# Designing a minibinder against a MarR family regulator

The target is a DNA-binding transcriptional regulator of the MarR family, from Lactobacillaceae.

Target sequence: MTATDRILIELNSFIQTYATTAELVAKQSLDSTNISTTQGHLLMLLAKQPQTNRDLAQTMHLSKPAITKALKSLTSQGYITGQTSQIDKRQIEFQLTKAGLALAHRHLQAHTEIHQAIDQALNQFDTNQQNTIQEFLTKMNAIARKDPS

Starting minibinder: MSRFEELKARAEELIERAKRKLSKGKSPYAYMFNYMKGVYDNAVKNKQDDDYLEAVLDLMEDILDTAEANQ

Predicted structure:
Amino acid sequence: MTATDRILIELNSFIQTYATTAELVAKQSLDSTNISTTQGHLLMLLAKQPQTNRDLAQTMHLSKPAITKALKSLTSQGYITGQTSQIDKRQIEFQLTKAGLALAHRHLQAHTEIHQAIDQALNQFDTNQQNTIQEFLTKMNAIARKDPS
Amino acid sequence: MSRFEELKARAEELIERAKRKLSKGKSPYAYMFNYMKGVYDNAVKNKQDDDYLEAVLDLMEDILDTAEANQ
């Protein structure tokens, strides 16, 4: 069995495990809402820092139209607001309301177990090795999106 | 004196409590607290109202209370 075959086996196994975990997070943190797991992740990102549509699309590895639709839905439900960026007045930065903050916190609680597991795994590797792992995942994401460099 | 100054003092107390009570590194409560501290810092930078700042501090305190209950 080649190194490529072994890596593909592990990658497929991780994707299946992560998809199952994401479904559980959606069920627990978002049960009484009309919010997708993608929108839950957007709330968590926006809690850390106001961000533009473009920034969120890059971080989430999703199309700009998909992010725009999700942000409009979050805005209409009262979880986020948009403001003109103080850094670039041509752009809109989004940030949480109090309701969005509460929902982001619920989603954070559900994801903390995953973050802890990943952090534990990464700490078995030194900084150079961690950078290599990140580069590999970035290259794999570029293939999946067929994103021009 | 002001409500904002009282909230800032509360934030400093919670941060110091976290340093004393939470495990460095791998604790889920340390991760959650540092996340919510980032939310607080962002809210101050963006001049969110005092009710929002208080809501963030309430969540930071809840994380610490939960962590201590599970010691």

Every structure and every effect on binding described here comes from computation rather than experiment.

1. In the variant with M32→Q and L59→Y, predicted recognition of the target is far better than in the starting design. On the binder's second helix, Q32 keeps methionine's contacts with target L108 and T112 but loses Q109. On the third helix, Y59 retains leucine's contacts with target L101 and H105 and also reaches A102, suggesting that a broad ring covers this patch more fully. Neither replacement can be credited alone. Both are carried forward, and this variant becomes the incumbent, the design against which the next is judged.

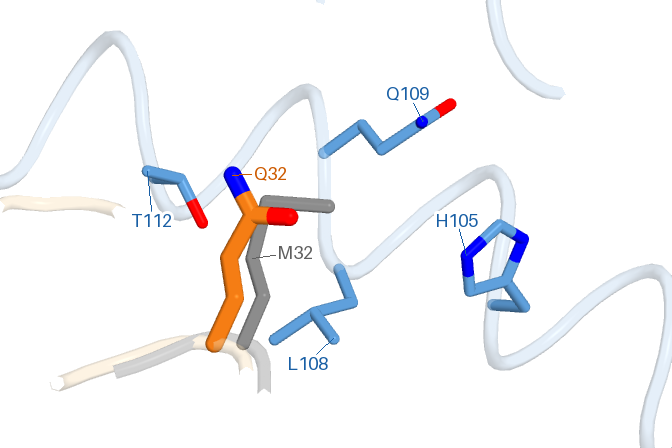
M32→Q beside target H105, L108, Q109 and T112, with the old side chain gray, the new one orange and target residues blue. Throughout, dashed lines are the polar contacts of just the one model drawn; a bond that most other predictions lack is treated as absent in the text.

2. With P28→Y, Y31→K and V39→T, all on the second helix, the modelled complex seems far more loosely bound. The binder's Y31 lies against target L108 and T112, whereas K31 finds no lasting partner. Y28 keeps target T112 and trades Q116 for H115, while T39 adds a hydrogen bond to the backbone of target A47. Losing the ring at position 31 is a plausible cause, though it is not isolated. The incumbent stays.

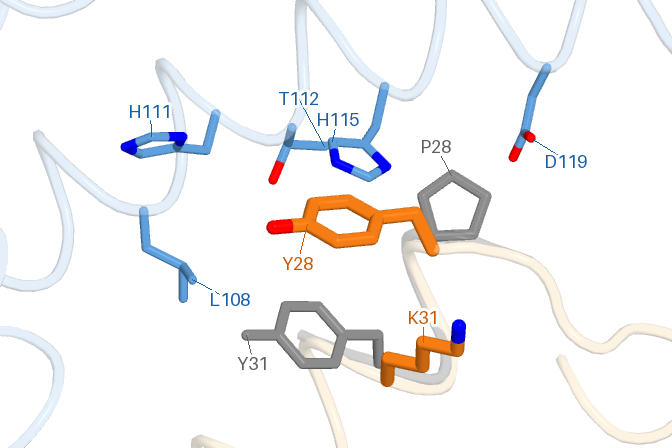
P28→Y and Y31→K near target L108, T112 and H115, with the old binder laid onto the new pose.

3. Following Y35→Q, D51→Y and Y52→L, the complex shows severely impaired predicted binding. In the incumbent, Y35 hydrogen-bonds to the backbone of target M44 and rests against M44, K48 and L108. Binder Y52 spreads over target L96, T97, K98 and L101, while D51 only grazes K98. The variant cannot be placed reliably on the target, so its contacts are unknown. Removing both tyrosines probably strips away too much interface, and all three replacements are dropped.

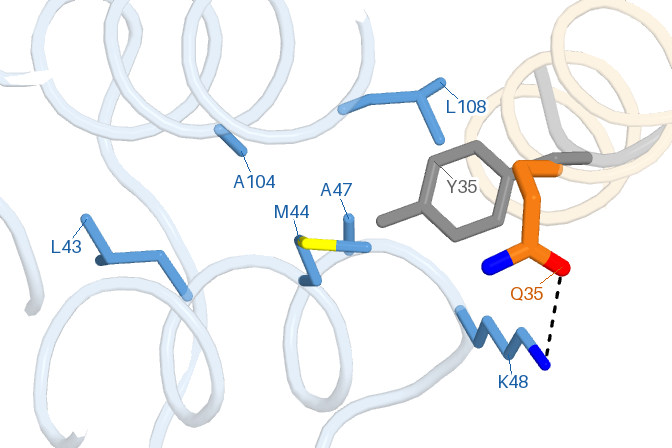
Y35→Q with target M44, A47, K48 and L108.

4. My guess from the prediction is that Y35→V greatly weakens binding. Valine still touches target L108, but it loses M44 and K48 and has no hydroxyl for the bond to the M44 backbone. Since this is the only replacement, the cost belongs to position 35. A short hydrophobic side chain apparently cannot span the site as tyrosine does. The incumbent keeps Y35.

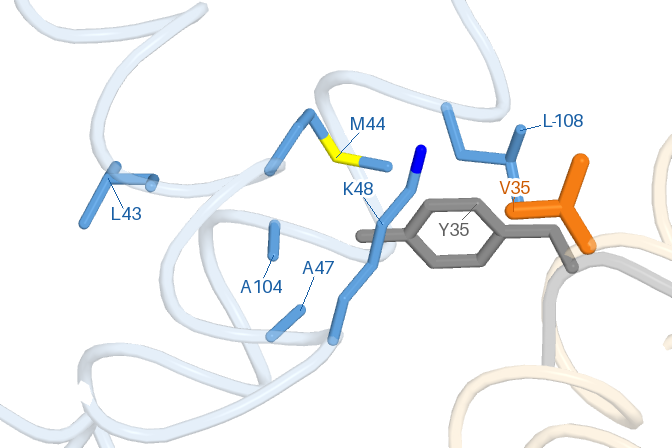
Y35→V with target M44, A47, K48 and L108.

5. In the A55→Q variant, predicted recognition of the target is better. On the binder's third helix, alanine scarcely reaches target K98 and L101. Glutamine settles against both and hydrogen-bonds to the K98 backbone. Its length appears to close a gap, while its amide supplies a polar partner for the target's main chain. This variant becomes the incumbent.

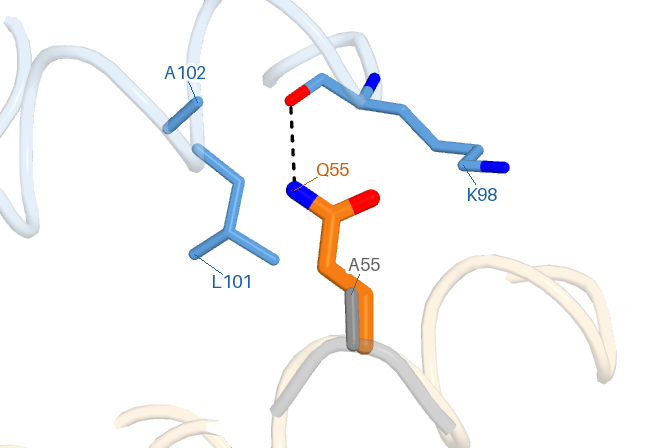
A55→Q with target K98, L101 and A102.

6. With Y35→V and N42→S, the modelled complex seems much more loosely bound. V35 again retains only target L108. Farther along the second helix, N42 hydrogen-bonds to the backbone of target A47 and leans on K48, whereas S42 merely brushes K48, Q49 and P50. The valine was very costly by itself, so this result says little about serine. Neither is kept.

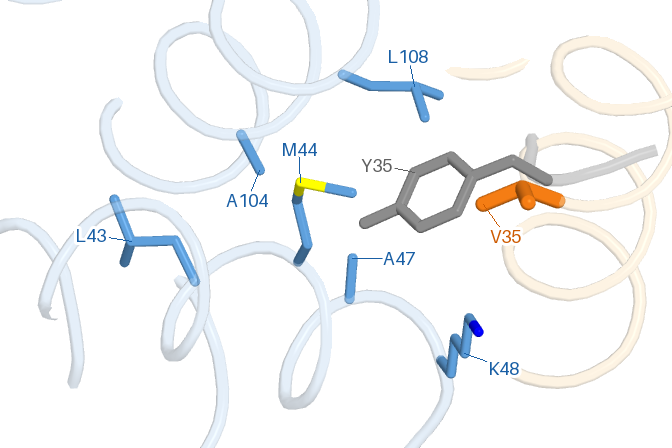
Y35→V with target L43, M44, K48 and L108.

7. Following K26→F, Q55→K and Y59→L, the complex shows greatly impaired predicted binding. K55 keeps target L101 but gives up K98 and its backbone hydrogen bond, and L59 no longer reaches target A102. F26, in a binder loop, makes fuller contact with target Q116, and binder D62 gains a hydrogen bond to target H105. These additions do not appear to offset the losses at positions 55 and 59, although the individual costs cannot be separated. The incumbent stands.

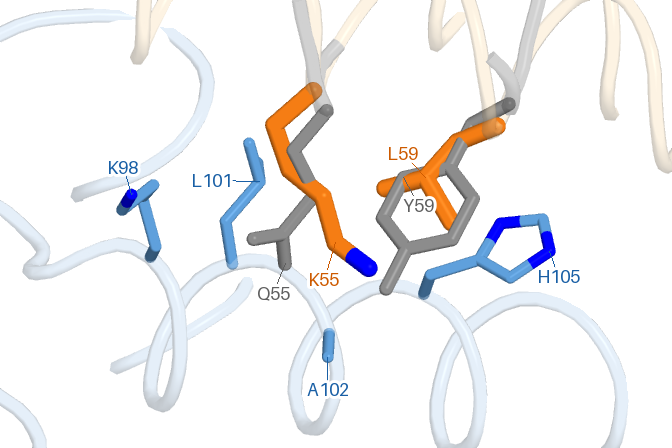
Y59→L and Q55→K with target K98, L101, A102 and H105.

8. My reading of the prediction is that P28→A leaves binding about the same. Both proline and alanine touch target Q116 from the start of the binder's second helix. A small side chain seems sufficient here, with no particular need for proline's rigid ring. The incumbent keeps P28.

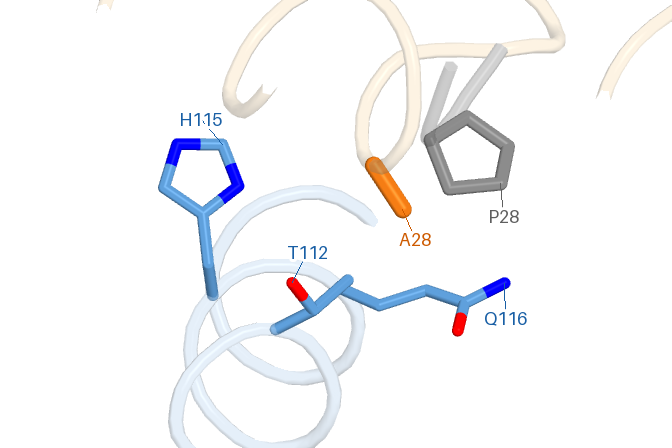
P28→A with target T112, H115 and Q116.

9. In the R17→Y variant, predicted recognition of the target is intact. Position 17 lies on the binder's first helix, where neither arginine nor tyrosine makes sustained contact with the target. An aromatic ring presumably adds nothing without a surface to cover. The replacement is not adopted.

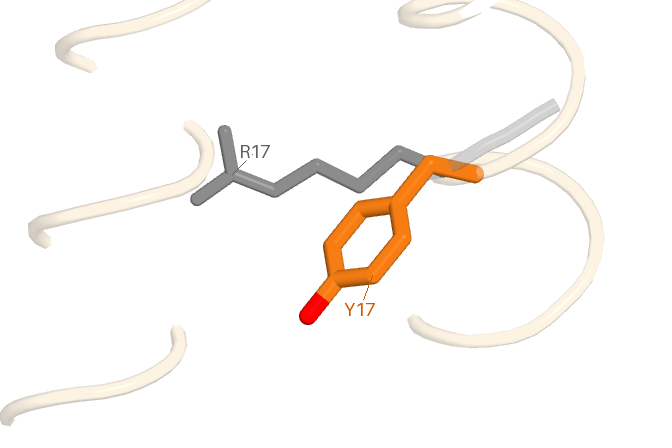
R17→Y, with no target residue close enough to be drawn.

10. With N42→Y and Q48→M, the modelled complex seems about as tightly bound. Y42 gives up the hydrogen bond to the backbone of target A47 but extends across K48, Q49 and P50. In the loop after the binder's second helix, M48 exchanges glutamine's bond to the backbone of target L96 for contact with Q95. Added surface contact may balance the lost hydrogen bonds, or the two replacements may offset each other. The incumbent is unchanged.

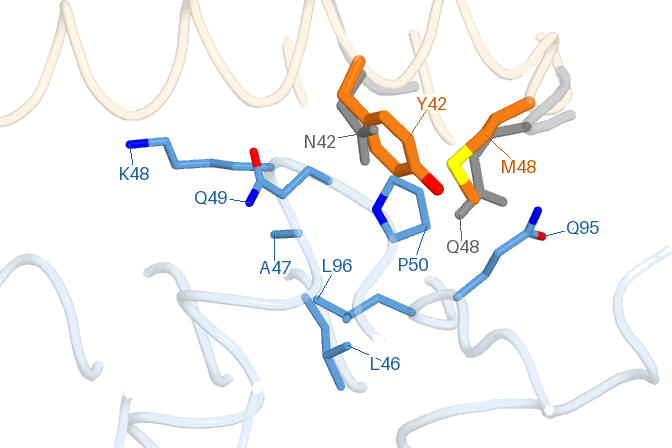
N42→Y and Q48→M with target A47, K48, Q49, P50, Q95 and L96.

11. Following Y35→V, now made alone in the design carrying Q55, the complex shows severely impaired predicted binding. Valine once more holds target L108 while losing M44, K48 and the backbone bond. Nearby, binder Y31 and Q32 lose target T112, although Y29 picks it up. The improved third helix evidently cannot compensate for the missing tyrosine, and Y35 stays.

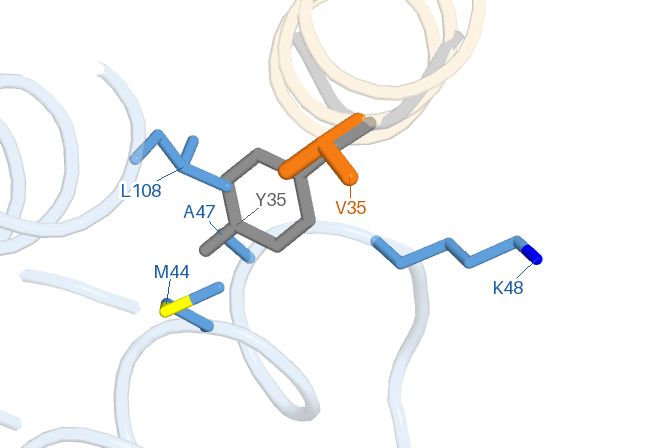
Y35→V with target M44, A47, K48 and L108, with the old binder laid onto the new pose.

12. I expect from the model that V39→A leaves binding essentially unchanged. Alanine meets target A47 just as valine does, which suggests that a methyl group is enough for this close approach by the second helix. With no clear gain, the incumbent retains V39.

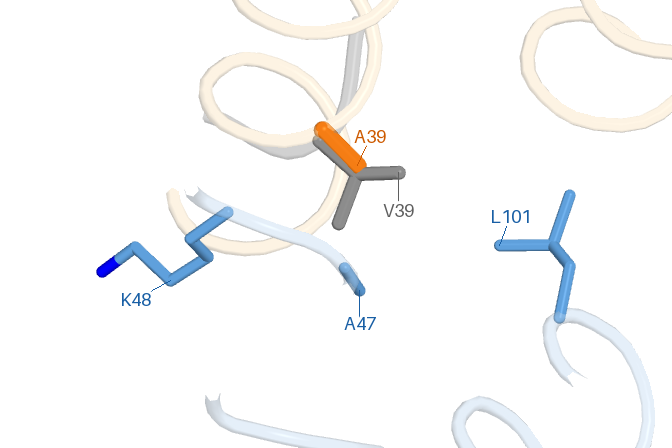
V39→A with target A47, K48 and L101.

13. In the variant with Y35→T and N46→Y, predicted recognition of the target is much poorer. T35 touches target K48 and L108 but loses M44 and the bond to its backbone. Threonine has a hydroxyl, but probably on too short a side chain to stand in for tyrosine's. Y46 simply keeps asparagine's contact with target P50, so position 35 is the likelier culprit. Both replacements are discarded.

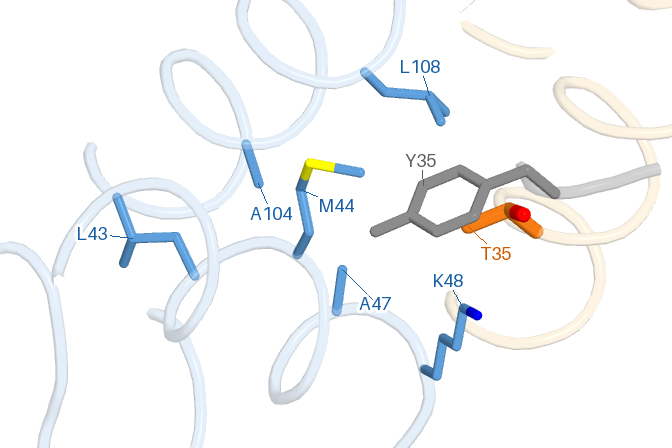
Y35→T with target M44, A47, K48 and L108.

14. With Y35→K and D51→E, the modelled complex seems far more loosely bound. No dependable arrangement emerges, so the new contacts cannot be read. D51 has only marginal contact with target K98, and glutamate preserves its charge. Suspicion therefore falls on K35, which replaces the ring between target M44 and L108 with a flexible chain whose positive charge could also repel target K48. The incumbent remains.

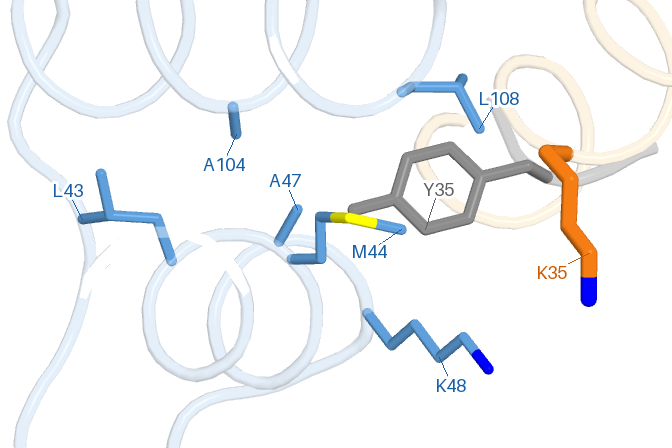
Y35→K with target M44, A47, K48 and L108.

15. Following Y59→R, the complex shows greatly impaired predicted binding. Tyrosine covers target L101, A102 and H105, whereas the arginine variant has no trustworthy placement from which to read contacts. Leucine at this position still allowed a defined complex, so a reasonable inference is that this largely nonpolar patch tolerates a flexible, charged side chain poorly. Y59 is retained.

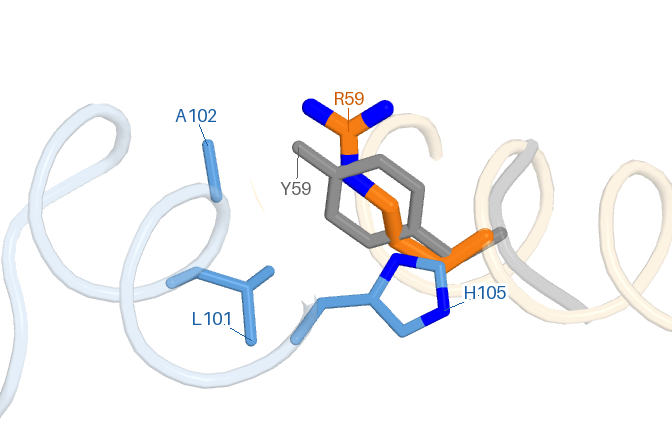
Y59→R with target L101, A102 and H105.

16. My guess from the prediction is that P28→A, N42→S and Q48→R together strengthen binding. A28 touches target T112 as well as Q116. S42 stays against target K48 and hydrogen-bonds to its backbone, replacing asparagine's bond to A47. The binder's R48 preserves the bond to the backbone of target L96, and its long side chain also meets Q95. P28→A was neutral alone, which hints at a contribution from the other two, but neither is isolated. All three enter the new incumbent.

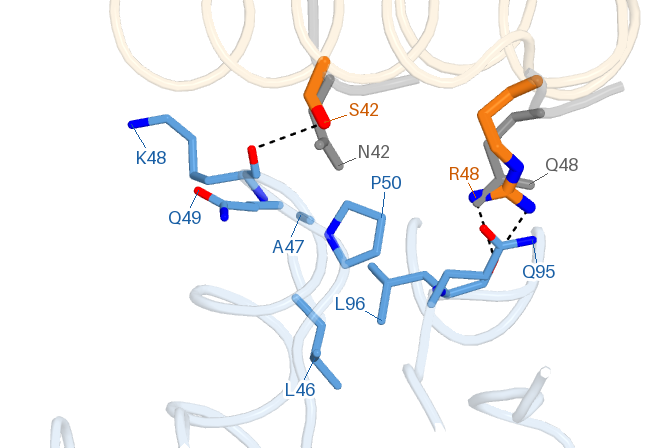
N42→S and Q48→R with target A47, K48, Q95 and L96.

17. In the variant with K26→H, Y31→R and Y35→K, predicted recognition of the target is far poorer. The binder shifts position. Where Y31 covers target L108, T112 and H115, R31 only skims H115 and D119. K35 retains just a faint contact with target L108, and H26 loses lysine's glancing contact with D119. Exchanging both rings for charged chains probably unseats the second helix. The incumbent holds.

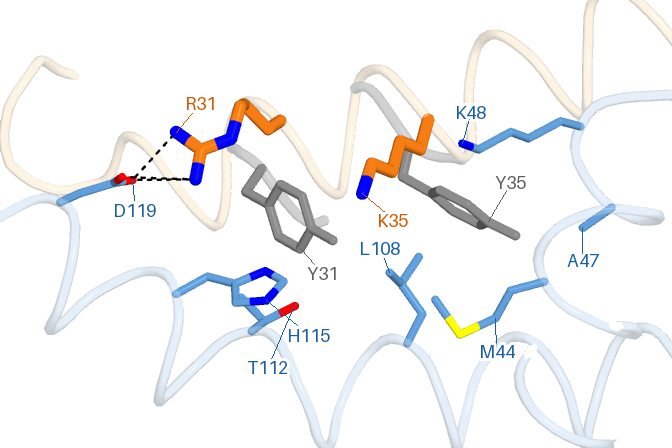
Y35→K and Y31→R with target M44, K48, L108, T112, H115 and D119.

18. With Y59→F, the modelled complex seems about as tightly bound. Phenylalanine covers the same target residues, L101, A102 and H105. Set beside the arginine result, this suggests that the ring does the work at position 59 and the hydroxyl is dispensable. The incumbent keeps Y59.

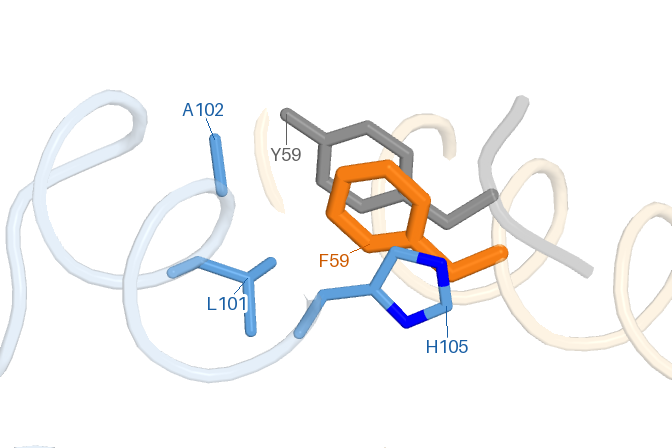
Y59→F with target L101, A102 and H105.

The best design overall is variant 16, carrying P28→A, M32→Q, N42→S, Q48→R, A55→Q and L59→Y. Its interface is modelled with confidence, and it is predicted to bind far better than the starting design.

Final sequence: MSRFEELKARAEELIERAKRKLSKGKSAYAYQFNYMKGVYDSAVKNKRDDDYLEQVLDYMEDILDTAEANQ

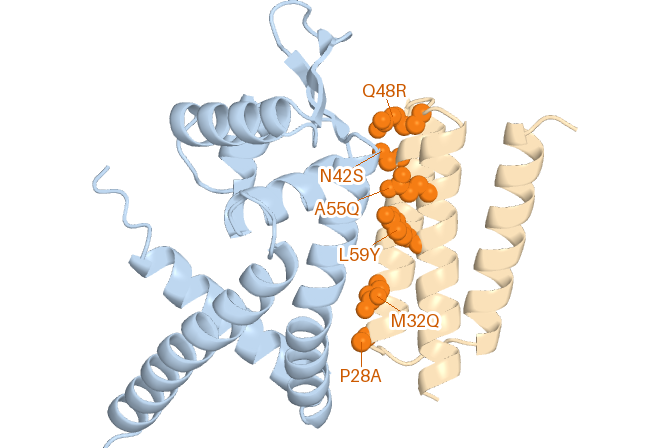
The whole final complex, with the target pale blue, the binder pale orange and side chains that differ from the start as orange spheres.

The predictions favor a binder that lays aromatic rings against the target's helices. Position 35 wants tyrosine, spanning target M44, K48 and L108 and hydrogen-bonding to the M44 backbone. Position 59 wants tyrosine or phenylalanine over target L101, A102 and H105. Binder Y31, against target L108, T112 and H115, and Y52, against L96, T97, K98 and L101, also look worth preserving, though neither was changed alone.

Around these rings, the predictions favor polar side chains that reach the target's backbone. The clearest case is binder Q55, bonding to target K98. Binder S42 and R48, bonding to target K48 and L96, have support only as part of a group, as does Q32 against target L108 and T112. Small side chains suffice at binder positions 28 and 39. The changes to avoid are short or charged residues at 35, arginine at 59 and, less certainly, positively charged residues at 31.